Student: What chemical problem does this site on the Halobacterial output domain-containing protein pose?

Tutor: It combines helices rich in leucine and valine, strands with both polar and nonpolar groups, and loops bearing charges. A binder has to cover greasy surface while compensating any polar group it takes away from water. All structures and outcomes here are computed, with nothing measured in the laboratory.

Student: The target sequence is: MRHHQRRRTDADTCDPTDPYTGNSLGHEQLLEALVTGLLGGDTLEHLCTDADLPVLVDDTGEPVTVTARTYPDASVLTLDHGIWLELSDGSVFGLTVTVSRRPTVEVQLRG

The starting minibinder, of 90 residues, is: LSVILEVIRREFERILRRRGHTFTVRLAEVGNISILEIDVRRDGRSAHFVLILVDASASDWEEDAERAQRYAAGERRLPFNSAEFARLLR

Folding the sequences together gives this model.
């Protein structure tokens, strides 16, 4: 049951060679669900502490919280997939999710 | 900002490891753009995702997001847009 709940082998199985982005919604939806569930509410403080990272605080020293919603849920007008992040310190971020296949192993994003 | 993506990276690694996926997760910063790259493989199936984080609080985030997508596509290093991305997937 847990494996079936965690992984969809049915219609939401991603085929990276399929040009329909809608047909790969399983992977994008999975990432969106993971991020929104991961960052919601007071979770960011706990995750920072558990990761031994600095806890983000606002100008008053309160831990920053995050409201994470998919672009449609946040009424963001875009064709892209992603998560709209509103932080309690007033910061706003767009986290755009894309599905890709690297044509080589250049990995231009290896920073 | 990079703290947010580092948290996301760490939690994705925990989840993927617990579920038995083979994976690579990388974090990069280019200018004011942060990029998280995820390569996941299991059971003969694989996926590659790029998450692009852009600060929308003080700028036109849509233009920055488009520039970041073109940068991620590796076009000298011009980012690719969604249509170019779909072409790479065939």
């Amino acid at each position: 049951m847990r494996h079936h709940q965690r992984r969809r082998t049915d219609a939401d199985t991603c085929d990276p060679t399929d040009p329909y982005t809608g047909n790969s919604l399983g992977h994008e939806q999975l990432l969106e669900a993971l991020v929104t569930g991961l960052l919601g509410g007071d979770t960011l403080e706990h995750l920072c502490t558990d990761a031994d990272l600095p806890v983000l605080v606002d100008d008053t020293g309160e831990p920053v919280t995050v409201t994470a919603r998919t672009y449609p849920d946040a009424s963001v007008l875009t064709l892209d997939h992603g998560i709209w992040l509103e932080l309690s310190d007033g910061s706003v971020f767009g986290l755009t999710v894309t599905v890709s296949r690297r044509p080589t192993v250049e990995v231009q994003l290896r920073g | 900002l990079s703290v947010i993506l580092e948290v996301i990276r760490r939690e994705f690694e925990r989840i993927l490891r617990r579920r038995g996926h083979t994976f690579t997760v990388r974090l990069a910063e280019v200018g004011n753009i942060s990029i998280l790259e995820i390569d996941v493989r299991r059971d003969g199936r694989s996926a590659h995702f790029v998450l692009i984080l852009v600060d929308a609080s003080a700028s036109d985030w849509e233009e920055d997001a488009e520039r970041a997508q073109r940068y991620a596509a590796g076009e000298r290093r011009l980012p690719f847009n969604s249509a170019e991305f779909a072409r790479l997937l065939r």

What happens on changing valine 7 to isoleucine, in the binder's first helix?

Tutor: The replacement is computed to be favorable and is carried forward. Valine rests against target Leu44 and Leu47. As the pose shifts, isoleucine keeps Leu47, leaves Leu44 and reaches Leu38 and Cys48. Its extra carbon probably fills this nonpolar patch more fully.

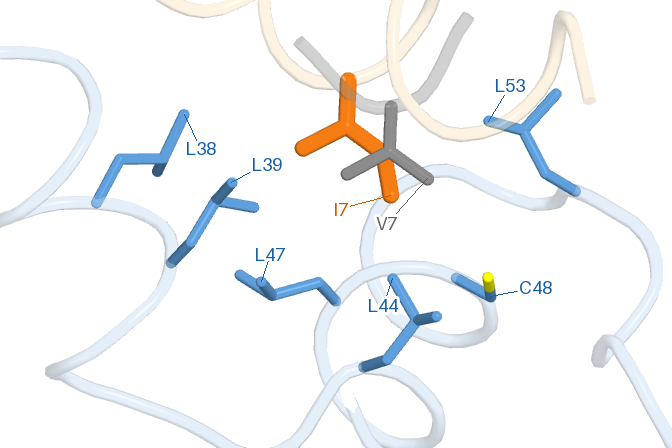
Valine 7 to isoleucine, with the old side chain in gray, the new one in orange, and target residues including Leu38, Leu47 and Cys48 in blue. In every panel, a dashed line is a polar contact in that particular model; only those that persist from model to model count as bonds in the text.

Student: And phenylalanine 49 to arginine, in the third strand?

Tutor: That is computed to be strongly unfavorable relative to the best design so far, so phenylalanine stays. Its ring lies against target Leu31 and Val99, whereas arginine finds no lasting partner. The binder shifts, and its Leu51 loses target Leu95. A charged group seems a poor substitute on this greasy surface.

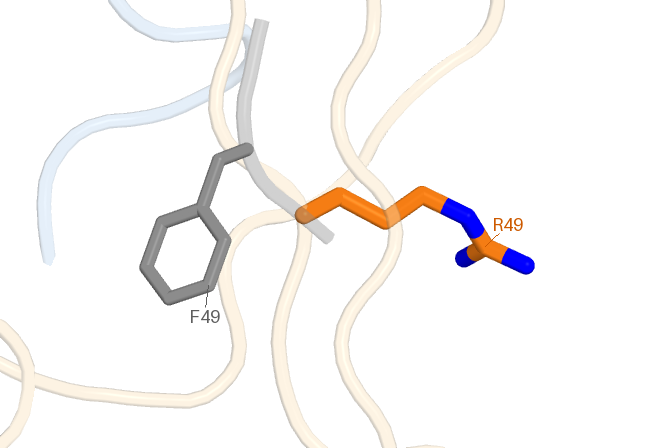
Phenylalanine 49 to arginine, with the old binder overlaid on the new pose and no target residue near enough to draw.

Student: What about leucine 53 to asparagine with arginine 76 to asparagine?

Tutor: The pair is computed to be very unfavorable and is dropped. In the third strand, leucine meets target Phe93 and Leu95, but asparagine retains only Leu95. Binder loop position 76 has no stable contact either way. Lost hydrophobic packing is the likelier cause, though the replacements are not separated.

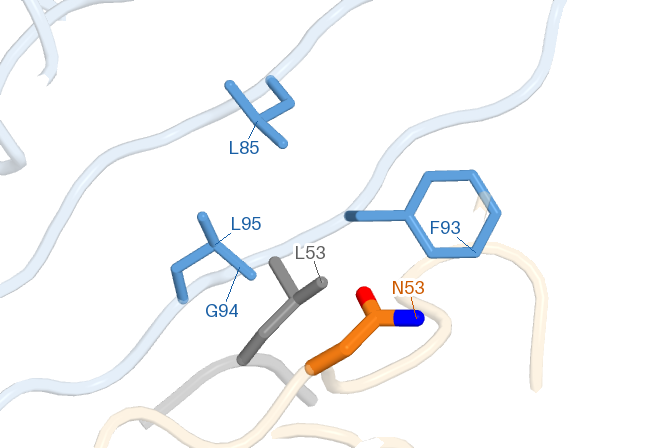
Leucine 53 to asparagine, beside target Leu85, Phe93 and Leu95.

Student: How does a variant with alanine 28 to glutamate, alanine 56 to leucine and phenylalanine 80 to glutamine fare?

Tutor: It is computed to be unfavorable, and none is kept. Binder loop residue Leu56 preserves alanine's contacts with target Trp84 and Val92 and adds Phe93 and Gly94. However, the pose moves, and binder Trp61 loses target Val76 and Trp84. Binder Glu28 only grazes the target, and Gln80 stays clear. A local gain may be paid for elsewhere.

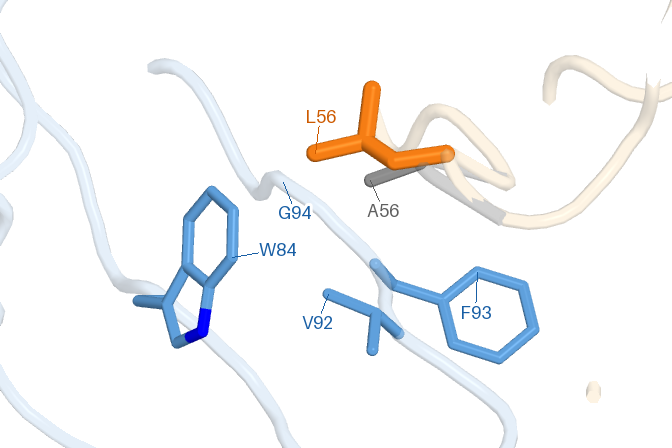
Alanine 56 to leucine, among target Trp84, Val92, Phe93 and Gly94.

Student: What does valine 40 to tyrosine do in the second strand?

Tutor: The computed effect is unfavorable, so valine remains. Valine just brushes target Thr17, while tyrosine settles against Pro19 and Tyr20 in an altered pose. The added contacts do not explain the setback.

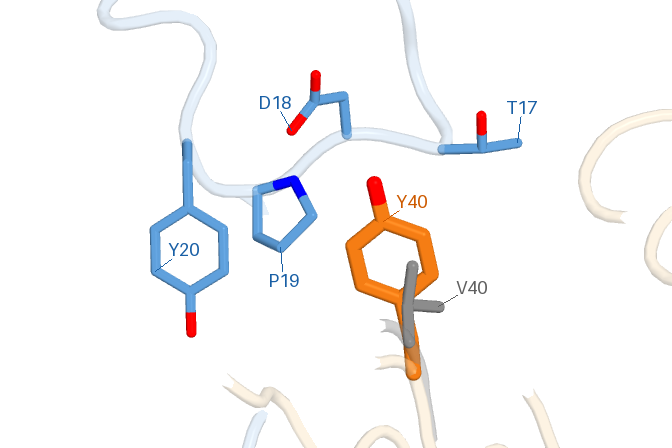
Valine 40 to tyrosine, near target Thr17, Pro19 and Tyr20.

Student: And histidine 48 to proline together with valine 50 to proline?

Tutor: This variant is computed to be highly unfavorable and is set aside. The original third-strand residues form backbone hydrogen bonds with target Ser100 and Thr98. Binder Pro48 loses the bonds to Ser100, although Pro50 still bonds to Thr98. Proline lacks an amide hydrogen and restricts the backbone, which plausibly disturbs the pairing of the strands.

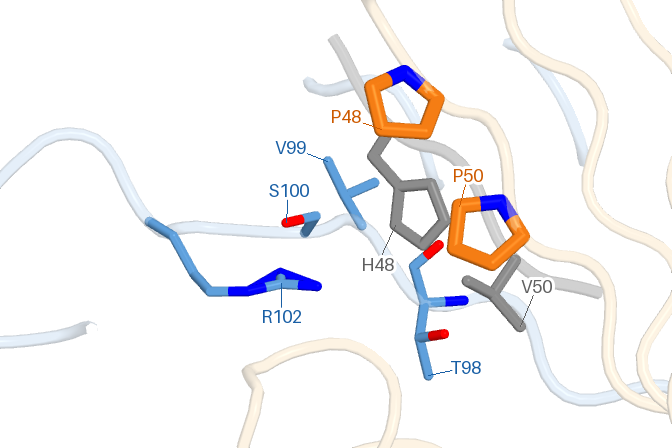
Histidine 48 to proline and valine 50 to proline, opposite target Thr98, Val99 and Ser100.

Student: What follows from phenylalanine 12 to tyrosine plus glutamate 62 to aspartate?

Tutor: Together they are computed to be unfavorable, and neither is retained. Either ring in the first helix contacts target Leu31 and Leu34, while position 62, in the second helix, loses a faint touch with target Leu77. Tyrosine's hydroxyl may be uncomfortable among leucines, but the contacts do not settle the cause.

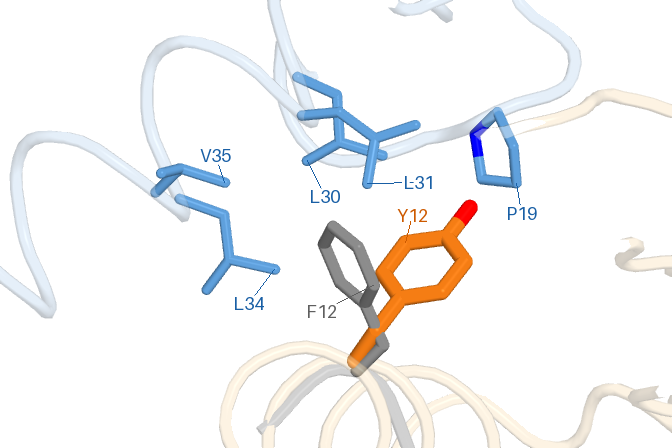
Phenylalanine 12 to tyrosine, beside target Leu31, Leu34 and Val35.

Student: How about glutamate 37 to lysine and phenylalanine 49 to lysine?

Tutor: The combination is computed to be strongly unfavorable and is discarded. Binder Lys49 still reaches target Leu31 and Val99, adds Pro19 and hydrogen bonds to His27. Even so, a flexible, charged chain probably covers this patch less well than a ring. Position 37, in the second strand, makes no persistent contact before or after.

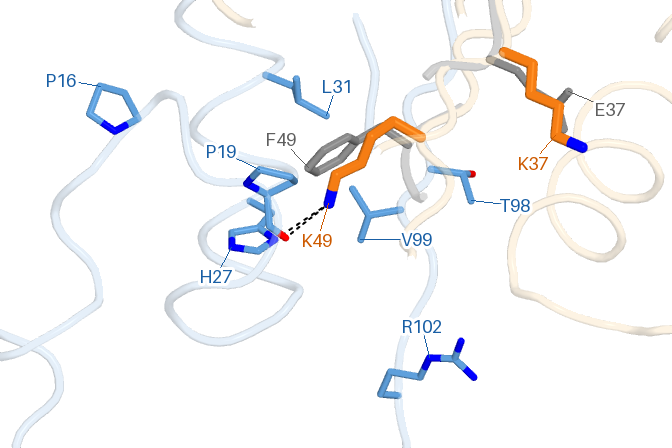
Phenylalanine 49 to lysine and glutamate 37 to lysine, with target Pro19, His27, Leu31, Val99 and Arg102.

Student: What of leucine 53 to tyrosine, glutamate 75 to arginine and phenylalanine 85 to alanine?

Tutor: These are computed to be very unfavorable, so the best design so far stands. Binder Tyr53 keeps target Phe93 and Leu95 and adds the target's Leu85 as the pose shifts. Binder positions 75 and 85 have no regular partner across the interface. Tyrosine may be too bulky, or removing a ring from the third helix may weaken the binder's fold.

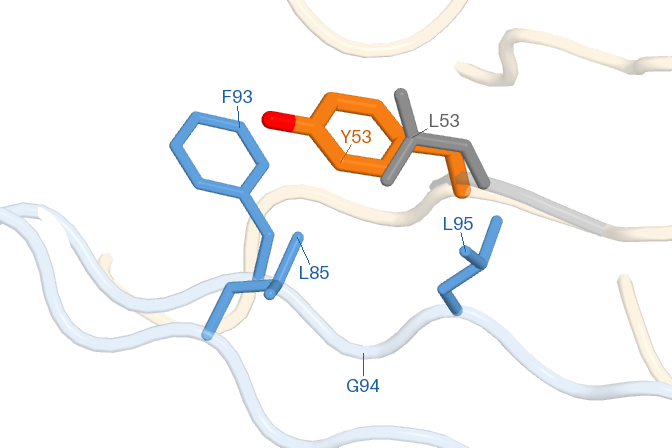
Leucine 53 to tyrosine, against target Leu85, Phe93 and Leu95.

Student: And glutamate 37 to lysine alone?

Tutor: By itself it is computed to be unfavorable, and glutamate stays. Neither side chain holds onto the target, so the reason is unclear, although binder His48 loses a hydrogen bond to target Ser100. The penalty is smaller than when Lys49 accompanies it, suggesting that losing binder Phe49 does harm of its own.

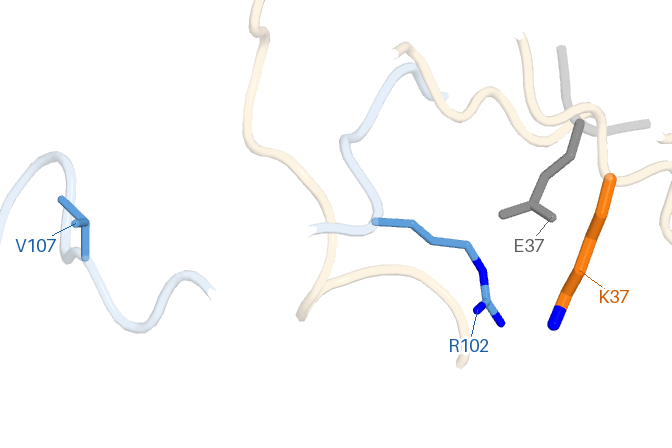
Glutamate 37 to lysine, with target Arg102 and Val107.

Student: What happens with leucine 51 to aspartate, in the third strand?

Tutor: A large unfavorable effect is computed, and leucine is kept. It sits against target Leu95, whereas aspartate merely skims Leu31, Leu95, Thr96 and Val97. Taking a carboxylate out of water is probably costly among such largely nonpolar neighbors.

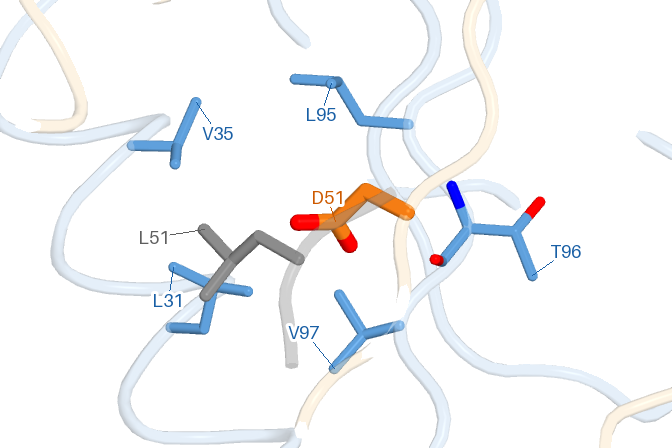
Leucine 51 to aspartate, near target Leu31, Leu95 and Val97.

Student: What about alanine 65 to lysine and glutamine 69 to lysine, in the second helix?

Tutor: This pair is computed to be favorable and joins Ile7 in the best design so far. Alanine has no lasting contact, and glutamine only grazes target Asp80 and Thr98. Both lysines form salt bridges with Asp80, and Lys65 also hydrogen bonds to target Thr78 and leans on Thr96. A helical turn apart, they appear well placed to share the acid, though neither can be credited alone.

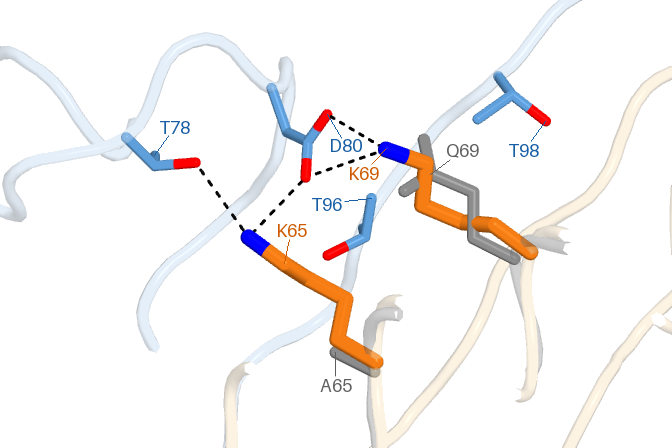
Alanine 65 to lysine and glutamine 69 to lysine, facing target Thr78, Asp80, Thr96 and Thr98.

Student: And serine 57 to arginine, in the loop after the third strand?

Tutor: It is computed to be about neutral and is not adopted. Serine scarcely meets target Val92, while arginine contacts Ser91 and Val92 and hydrogen bonds to the Gly90 backbone. Meanwhile, binder Asp39 and Ser46 lose their contacts with target Arg102, perhaps offsetting the gain.

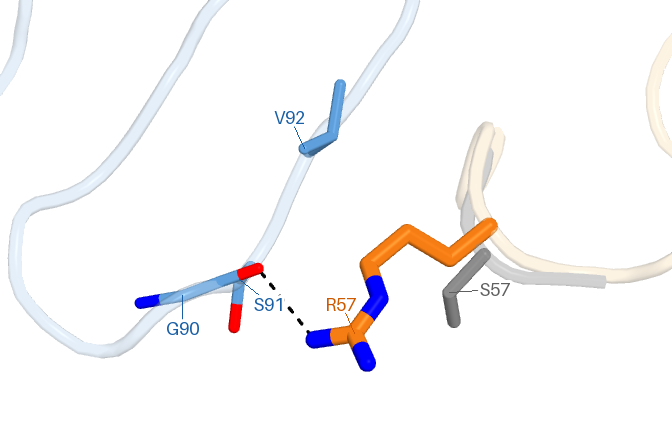
Serine 57 to arginine, beside target Gly90, Ser91 and Val92.

Student: How do histidine 21 to tyrosine, tryptophan 61 to tyrosine and alanine 73 to tyrosine fare?

Tutor: As a group they are computed to be favorable, and all are carried forward. Binder loop residue Tyr21 keeps histidine's contact with target Thr17, adds Pro16 and hydrogen bonds to Asp15. In the second helix, Tyr73 newly reaches target Thr98, but Tyr61 makes only glancing contacts where tryptophan lies against target Tyr71, Val76 and Trp84. Binder Arg42 takes over Arg19's salt bridge to target Asp15, and binder Arg45 pairs with target Asp18. The gains seem to outweigh the losses, but not every tyrosine necessarily helps.

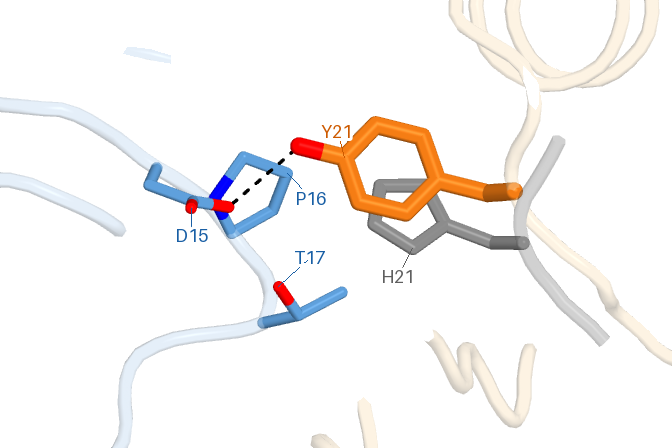
Histidine 21 to tyrosine, next to target Asp15, Pro16 and Thr17.

Student: What does serine 57 to arginine do on this background?

Tutor: Again the computed effect is roughly neutral, so serine remains. Arginine bonds to the backbone of target Gly90 and rests on Val92, this time without losses elsewhere. In both variants, the new contacts may simply be too modest to repay ordering a long side chain.

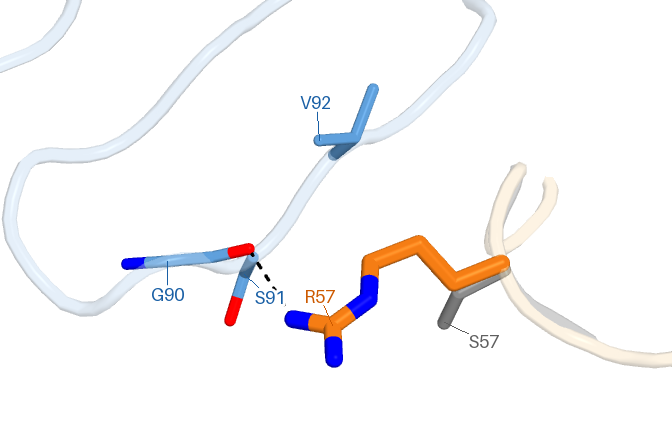
Serine 57 to arginine, near target Gly90, Ser91 and Val92.

Student: And arginine 42 to asparagine, leucine 53 to asparagine and lysine 69 to arginine?

Tutor: That variant is computed to be highly unfavorable and is dropped. Binder Asn42, in the second strand, gives up the salt bridge to target Asp15, and in the shifted pose binder Tyr21 and Arg45 lose their polar links to the same loop. Binder Asn53 still touches target Phe93 and Leu95, but offers these greasy residues an amide. Binder Arg69 preserves the bridge to target Asp80. Both asparagines are plausible causes.

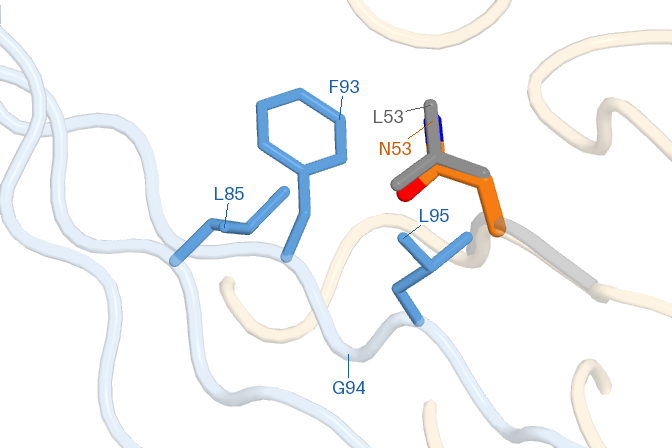
Leucine 53 to asparagine, with target Leu85, Phe93 and Leu95.

Student: What about isoleucine 52 to lysine, in the third strand?

Tutor: It is computed to be strongly unfavorable, so isoleucine stays. The backbone bond to target Thr96 survives, but the pose changes and binder Val50 loses a hydrogen bond to target Thr98. The direct contacts explain little. Isoleucine's branched side chain may help hold the strand in shape.

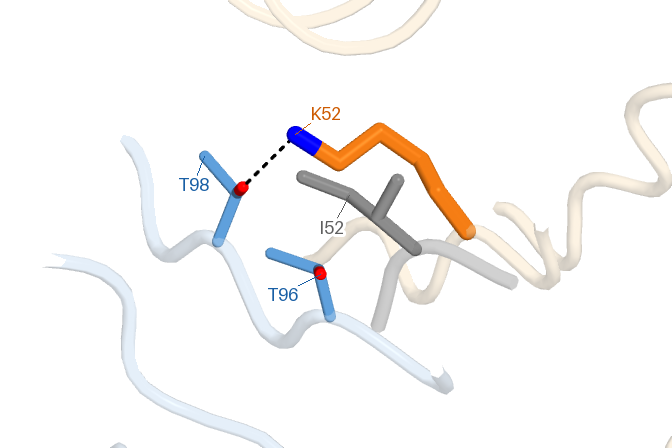
Isoleucine 52 to lysine, opposite target Thr96 and Thr98.

Student: And histidine 48 to asparagine?

Tutor: This replacement is computed to be unfavorable and is not kept. Asparagine preserves backbone pairing with target Ser100 and touches Arg102, but histidine's additional hydrogen bond to Ser100 disappears, and binder Ala72 leaves target Thr98. That bond may contribute, though the favorable lysine pair also loses it, so it cannot be decisive everywhere.

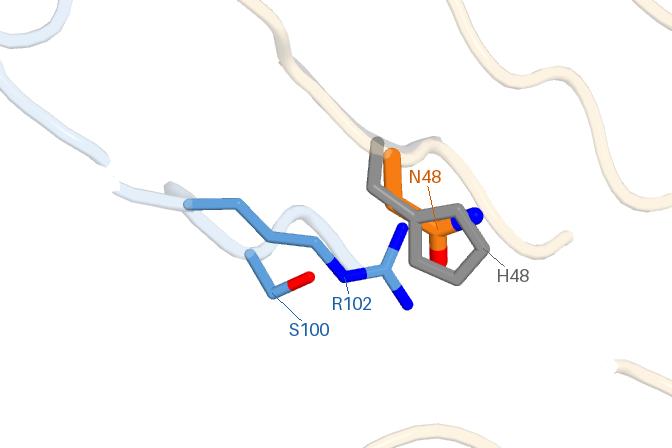
Histidine 48 to asparagine, beside target Ser100 and Arg102.

Student: Which design is best overall?

Tutor: The one with Ile7, Tyr21, Tyr61, Lys65, Lys69 and Tyr73. It is computed to be far more favorable than the start, with a confidently predicted interface. Its sequence is: LSVILEIIRREFERILRRRGYTFTVRLAEVGNISILEIDVRRDGRSAHFVLILVDASASDYEEDKERAKRYAYGERRLPFNSAEFARLLR

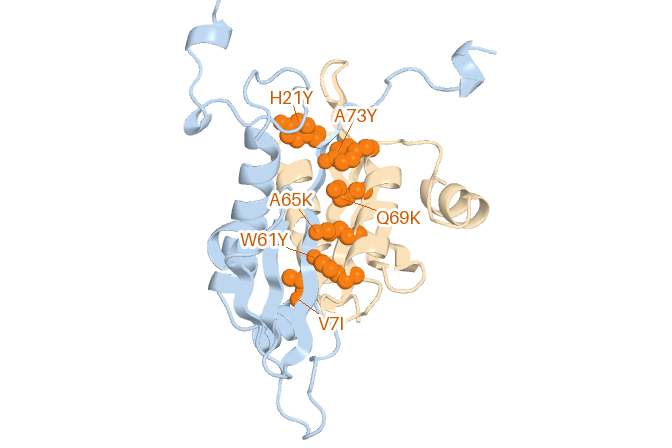
The whole final complex, with the target in pale blue, the binder in pale orange and side chains that differ from the start as orange spheres.

Student: So what does this target want from a binder?

Tutor: The predictions favor a strand whose backbone, at binder positions 48, 50, 52, 54 and 56, pairs with the target from Ser100 to Val92. They favor hydrophobic side chains between those positions, with binder Phe49, Leu51 and Leu53 covering target Leu31, Val99, Leu95 and Phe93. Binder Ile7 and Phe12 extend that nonpolar surface onto the target's helices.

Around this core, the preferred design complements the acidic loops: binder Lys65 and Lys69 face target Asp80, while binder Tyr21, Arg42 and Arg45 meet target Asp15 and Asp18. The predictions argue against prolines in the pairing strand, charges at positions 49, 51 and 52 and, less certainly, polar or bulky replacements at 53. They also give no reason to enlarge a side chain merely to add contacts, as at positions 40 and 57.